# Side-chain recognition between a minibinder and SYK

The target is the tyrosine-protein kinase SYK.

Target sequence: MADTANHLPFFFGNITREEAEDYLVQGGMSDGLYLLRQSRNYLGGFALSVAHDRKAHHYTIERELNGSYAISGGRAHSSPAELCAYHSQELDGLVCLLTKPVHRPPGVQPKSGPFEDLKENLIREYVKQTWNLQVGRASQGLA

Starting binder sequence: GPRRLFEFDDDDYDMSQEEILERALRRVEAAGGDPEARLRAFEEFERENNAHFRRVLAARKAAQ

In silico complex, binder last:
Amino acid sequence: MADTANHLPFFFGNITREEAEDYLVQGGMSDGLYLLRQSRNYLGGFALSVAHDRKAHHYTIERELNGSYAISGGRAHSSPAELCAYHSQELDGLVCLLTKPVHRPPGVQPKSGPFEDLKENLIREYVKQTWNLQVGRASQGLA
Amino acid sequence: GPRRLFEFDDDDYDMSQEEILERALRRVEAAGGDPEARLRAFEEFERENNAHFRRVLAARKAAQ
Repeated sequence: MADTANHLPFFFGNITREEAEDYLVQGGMSDGLYLLRQSRNYLGGFALSVAHDRKAHHYTIERELNGSYAISGGRAHSSPAELCAYHSQELDGLVCLLTKPVHRPPGVQPKSGPFEDLKENLIREYVKQTWNLQVGRASQGLA
Repeated sequence: GPRRLFEFDDDDYDMSQEEILERALRRVEAAGGDPEARLRAFEEFERENNAHFRRVLAARKAAQ
């Protein structure tokens, strides 16, 4: 979880919707200006905030049990970064194409949230299961 | 009409989310270093979290 998004310069962590809107305003509110943050609607998920027609639009990105990410009813992606890259090329129900990310100001780190301990445990167990998945085709023996 | 992704984001979580998070943190703490118990704690959290979000999402769609 921390490694999933913390390296992204447009991931702000556990900021509020109002703070996200402020960052979009500071970035100019151009169509497709966007940022990523932790979701407060879906614990362990993300929120995508997008400027369009001088308004902010917000989408909750759910985390699926298999480790994939999707806006509700949308296509599943392997990471929030991949979701953003996809929607820079494909509208697929989003209000507009993503055009330009808002970057965190220099020296500002993603804001921490209450899910950090679960994220750490998830990462440890995901690494173990990734090993099983990597050899799972061979262990099934019949592919 | 064209498929549209639902716009949804509230800044405040309700008491159910707080309870779900508190239970998950307690389960992880109780699991200590036991990887199977930690995985079970996470799976229970994911199920509770998803079910809660589905209810909230459905209610918001019905209201709009």

All structures and effects on binding described here are computational predictions, not measurements.

## 1. F53Q

Binder F53, in helix 2, rests against target N41, Y42, T60 and E62. For the F53Q variant, predicted binding deteriorates sharply, and the starting design remains the parent sequence. No reliable pose emerges. A flexible, polar amide probably cannot replace the ring's broad packing surface.

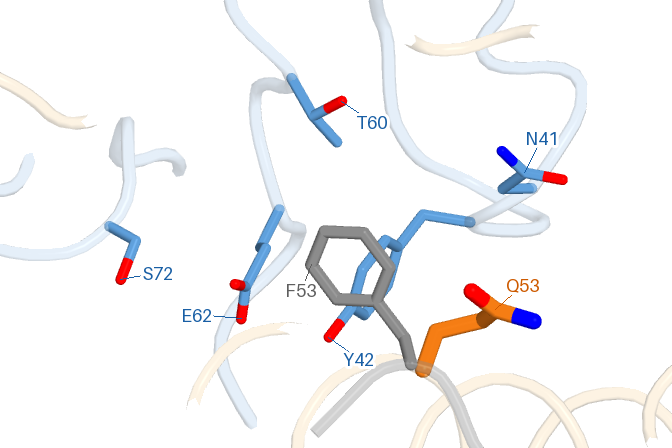
F53Q beside target N41, Y42, T60 and E62, with the old side chain gray, the new one orange and target residues blue. The close-ups each come from a single predicted structure, whose polar contacts are dashed; the text goes by what most predictions agree on, which may be fewer bonds.

## 2. L57S

One turn further along helix 2, L57 only grazes target S72. The L57S mutant is predicted to be affinity-reducing and is dropped. Serine makes no lasting target contact. So small a contact change explains little, though serine's weaker helix preference may contribute.

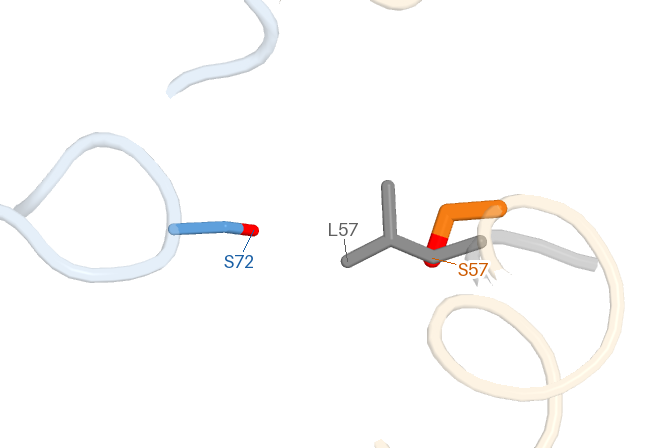
L57S near target S72.

## 3. F42Y

Binder F42, in helix 2, touches L122 on a target helix. Introduced into the parent sequence, F42Y produces a predicted gain in binding and is kept. The pose shifts, and the tyrosine meets target F115, L118, K119 and L122, while binder P35, E36 and L39 reach target E125, Y126 and L122, respectively. The benefit probably comes from this wider packing, since the hydroxyl shows no hydrogen bond to the target.

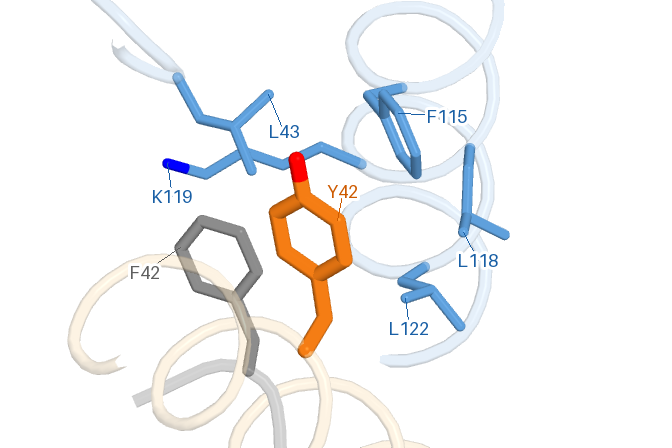
F42Y among target F115, L118, K119 and L122, with the old binder overlaid on the new pose.

## 4. M15E

Binder loop residue M15 lies against target N41. The M15E mutation has no net effect on computed binding and is not adopted. Glutamate finds no steady partner, while binder D11 gains contact with target T16. The methionine's contact appears dispensable.

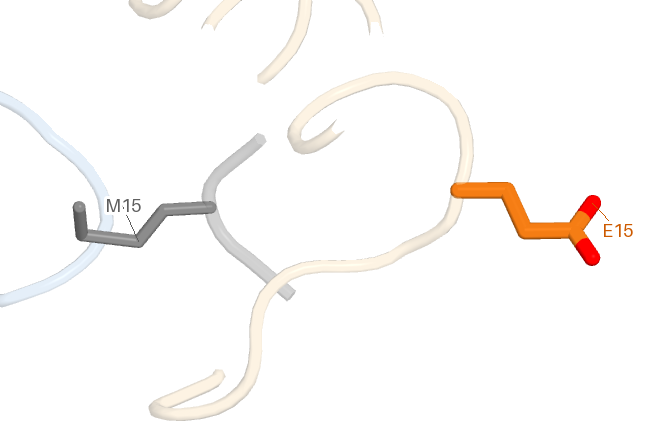
M15E, with the old binder overlaid on the new pose and no target residue close enough to draw.

## 5. L5M

Binder loop residue L5 nestles among target Y59, I71, G93 and L94, making a backbone hydrogen bond to G93. Predicted binding strength for L5M seems level with the parent sequence, so leucine stays. Methionine preserves these contacts and adds target H87, suggesting that the pocket accepts more than one hydrophobic shape.

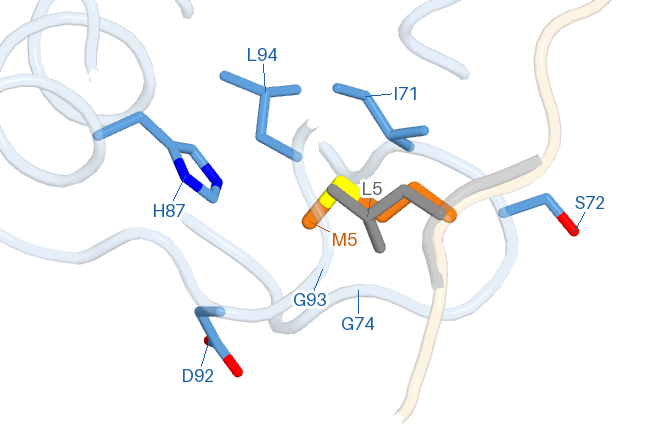
L5M beside target I71, H87, G93 and L94.

## 6. D9Q, R38L and K61R

Binder loop residue D9 forms a salt bridge with target R37 and contacts R17 and H58. In helix 2, R38 touches target L122, and K61 hydrogen-bonds to target S72. The mutations yield a binder expected to grip less firmly and are discarded. L38 adds contact with target E125, but Q9 loses the aspartate's partners, R61 loses the hydrogen bond, and binder F8 loses its backbone bonds to target T60. Disturbed backbone pairing may matter, though no mutation is isolated.

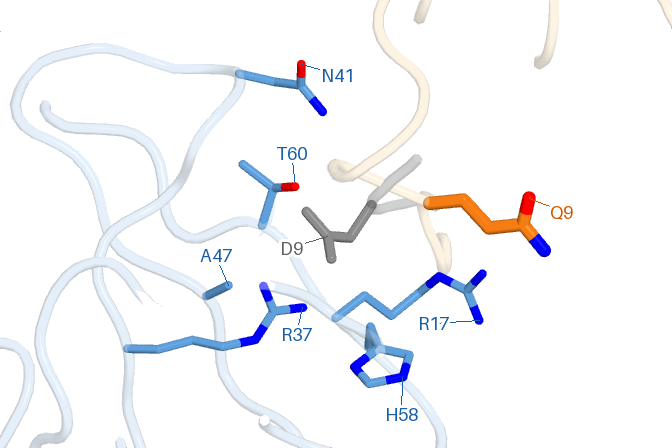
D9Q near target R17, R37, N41, H58 and T60.

## 7. F6L and D11W

In the binder's loop, F6 brushes target Y59, I71 and S72, while D11 lies against target R17. For the double variant, modelled binding deteriorates greatly, and the parent sequence stands. L6 skims only target Y59, and W11 contacts target N41 instead of R17. A bulky indole may suit the arginine's surroundings poorly, but F6L could share the blame.

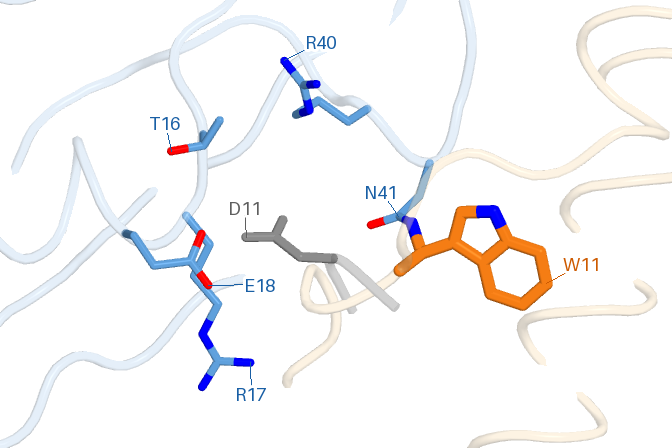
D11W near target T16, R17, R40 and N41.

## 8. M15T and R54F

Binder M15 touches target N41, while R54, in helix 2, forms a salt bridge with target E62 and hydrogen bonds to target Y42 and the R63 backbone. Prediction classifies this mutant as affinity-reducing, and it is set aside. In a shifted pose, T15 has no stable contact and F54 merely leans on target E62. Because losing the methionine was tolerated in trial 4, removal of the arginine's polar bonds is the likelier cause.

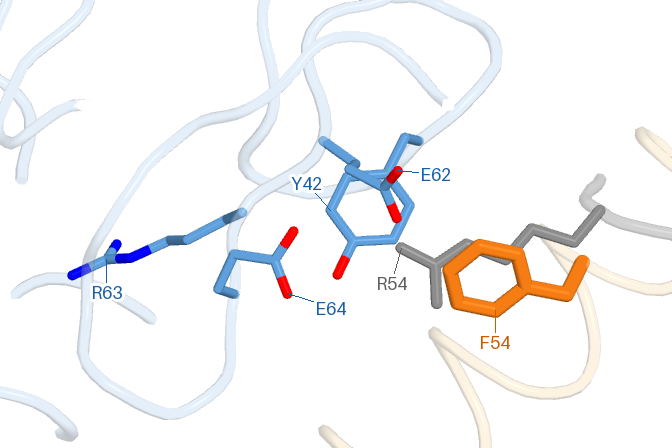
R54F beside target Y42, E62, R63 and E64.

## 9. Y13E, E36D and N50Q

Binder loop residue Y13 touches target N41. In helix 2, E36 meets target Y126, and N50 sits against target Y42 and L43, hydrogen-bonding to the latter's backbone. Together the mutations produce a predicted loss in binding and are not kept. The pose moves, E13 and D36 disengage, and Q50 bonds to target E64 instead of L43. The longer amide may fit poorly, although any of the three could contribute.

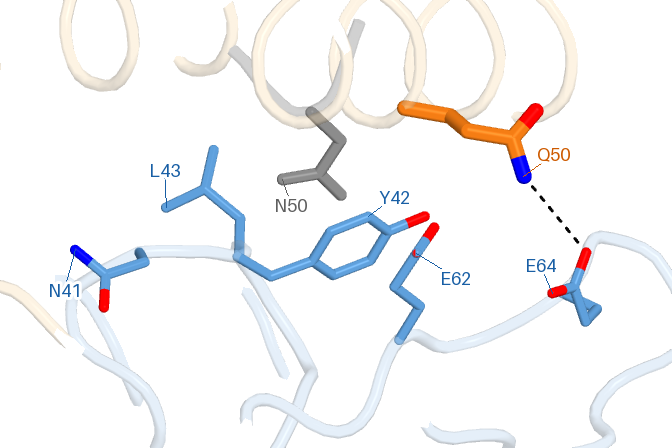
N50Q near target Y42, L43 and E64.

## 10. F45L and N50Q

In helix 2, F45 covers target L43 and F115, while N50 bonds to the backbone of that same leucine. What follows these mutations is a computed impairment of binding, so the parent sequence is retained. The pose shifts, L45 scarcely reaches target L43, and Q50 again turns to target E64. Both changes plausibly loosen the fit around L43.

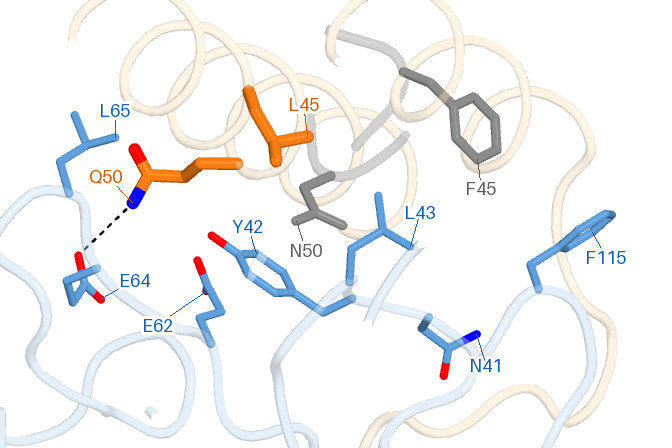
N50Q and F45L near target Y42, L43, E64 and F115.

## 11. Y13L, D34E and L39T

In the binder's loops, Y13 touches target N41 and D34 grazes target Q129. L39, in helix 2, lies against target L122, I123 and Y126. Predicted binding strength is lower than for the parent sequence, which is retained. L13 keeps only faint contact, and E34 and T39 have no steady partners. Threonine is probably too short and polar for this hydrophobic patch, though its effect is not isolated.

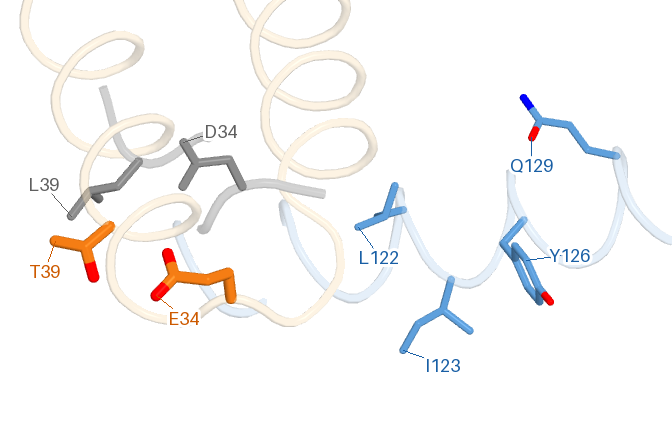
L39T and D34E near target L122, I123, Y126 and Q129.

## 12. L39M and N50D

Binder L39 engages target L122, I123 and Y126, and N50 engages target Y42 and L43. These mutations yield a binder predicted to hold less firmly, and neither is kept. In the altered pose, M39 meets target Y126 and Q129, while D50 loses the backbone hydrogen bond and sits near target E62. Charge repulsion and displaced packing are both plausible causes.

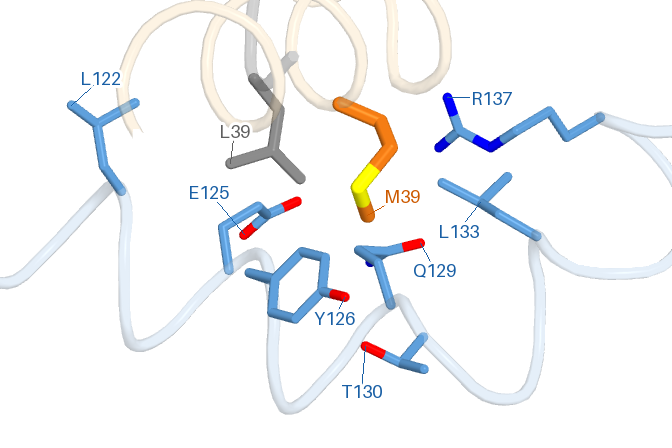
L39M near target L122, E125, Y126 and Q129.

## 13. L5I and D9S

Binder L5 occupies the pocket of target Y59, I71, G93 and L94, while D9 pairs with target R37. For this variant, predicted binding improves, and it becomes the parent sequence. I5 gives up target L94 and the backbone bond to G93. S9 lacks the salt bridge but hydrogen-bonds to target R17. Binder F6 and E7 gain hydrogen bonds to the backbone of target S72 and H58, respectively, so the loop may settle more favorably. Neither mutation can be credited alone.

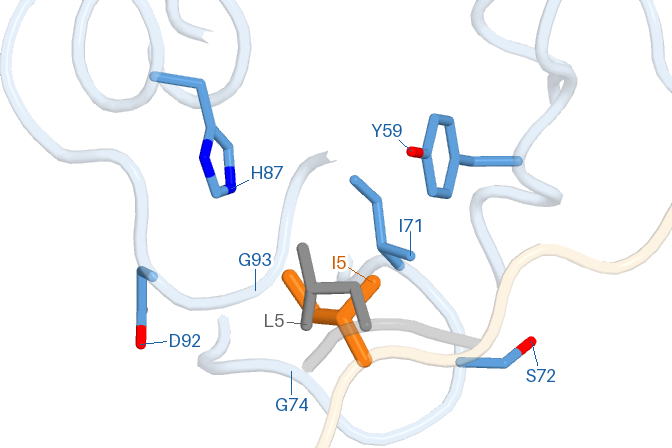
L5I beside target Y59, I71, S72 and G93.

## 14. E46S and R54F

In helix 2, E46 touches target L43 and pairs with target K119. R54 forms salt bridges with target E62 and E64 and a hydrogen bond to target Y42. The double mutant is predicted to be strongly affinity-reducing and is discarded. It cannot be placed on the target with confidence, perhaps because salt bridges are removed at two points along the helix.

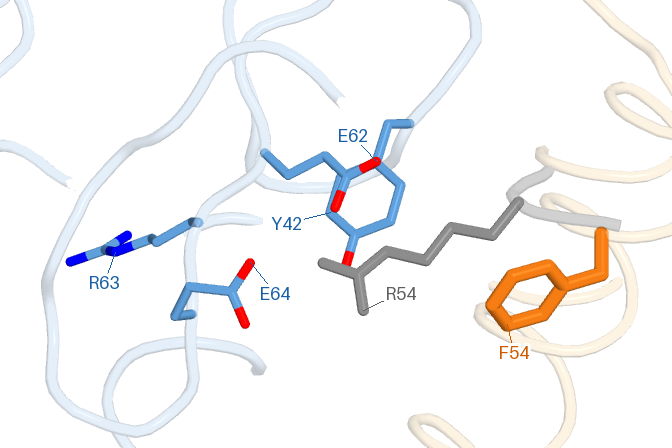
R54F near target Y42, E62, R63 and E64.

## 15. I5L, Q17E and Y42F

Binder I5 touches target Y59, I71 and G93. Q17, in helix 1, hydrogen-bonds to target N14 and R40, and binder Y42 rests on target L118, K119 and L122. Introduced together, the mutations produce a computed gain in binding and are carried forward. L5 regains target L94 and the G93 backbone bond, E17 forms a salt bridge with target R40, and F42 adds target F115. The new charge pair is a plausible explanation, but it cannot be separated from the two reversions.

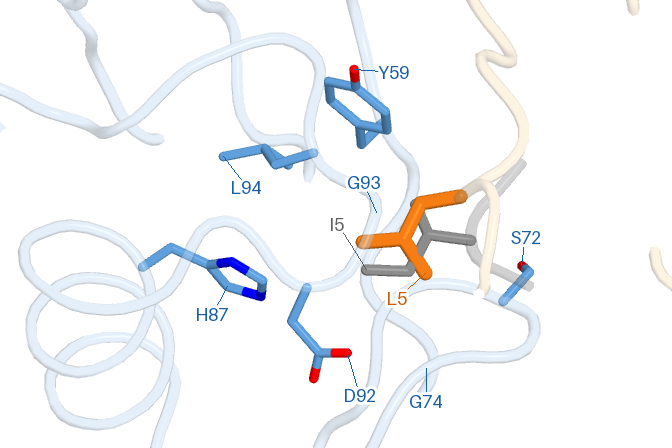
I5L beside target Y59, H87, G93 and L94.

## 16. E43T and N49Y

In helix 2, E43 lightly touches target K119, while N49 lies against target L43 and hydrogen-bonds to the backbone of target N41. The predicted consequence of these mutations is severely impaired binding, and the parent sequence stands. No dependable pose results. Tyrosine may be too bulky for the asparagine's site, although threonine could also weaken the helix.

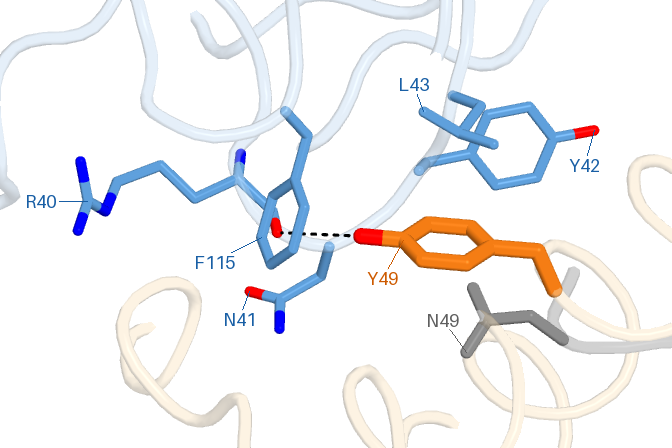
N49Y near target R40, N41, Y42, L43 and F115.

## What the predictions favor

The best design comes from trial 15: GPRRLFEFSDDDYDMSEEEILERALRRVEAAGGDPEARLRAFEEFERENNAHFRRVLAARKAAQ

It differs from the start only by D9S and Q17E, yet its predicted binding is far better.

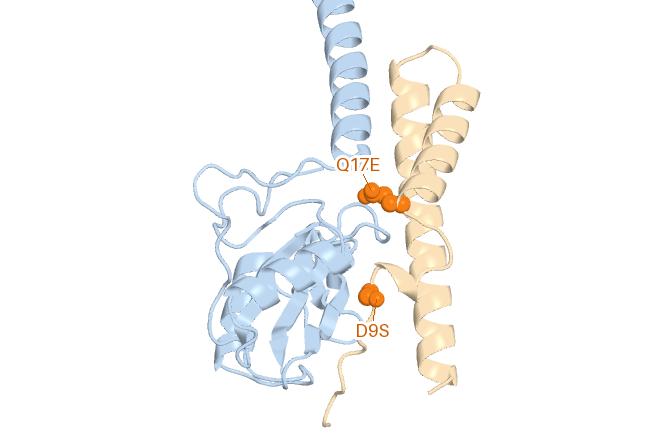
The final complex, with the target pale blue, the binder pale orange and side chains that differ from the start as orange spheres.

In the binder's first loop, the predictions favor a hydrophobic residue at position 5, facing target Y59 and I71, and backbone bonding from F8 to target H58 and T60. The best design combines a small serine at 9 with a glutamate at 17 that complements target R40.

Along helix 2, they favor leucine at 39 and an aromatic ring at 42 against the target helix around L122. Target N41, Y42 and L43 are best met by phenylalanines at 45 and 53 and short, hydrogen-bonding asparagines at 49 and 50. Binder E46 and R54 supply charges opposite to target K119 and E62.

The clearest changes to avoid are the polar replacements F53Q and L57S. Evidence from combined mutations also argues against bulky rings at 11 and 49, a longer or acidic side chain at 50, and loss of the leucine at 39 or the arginine at 54.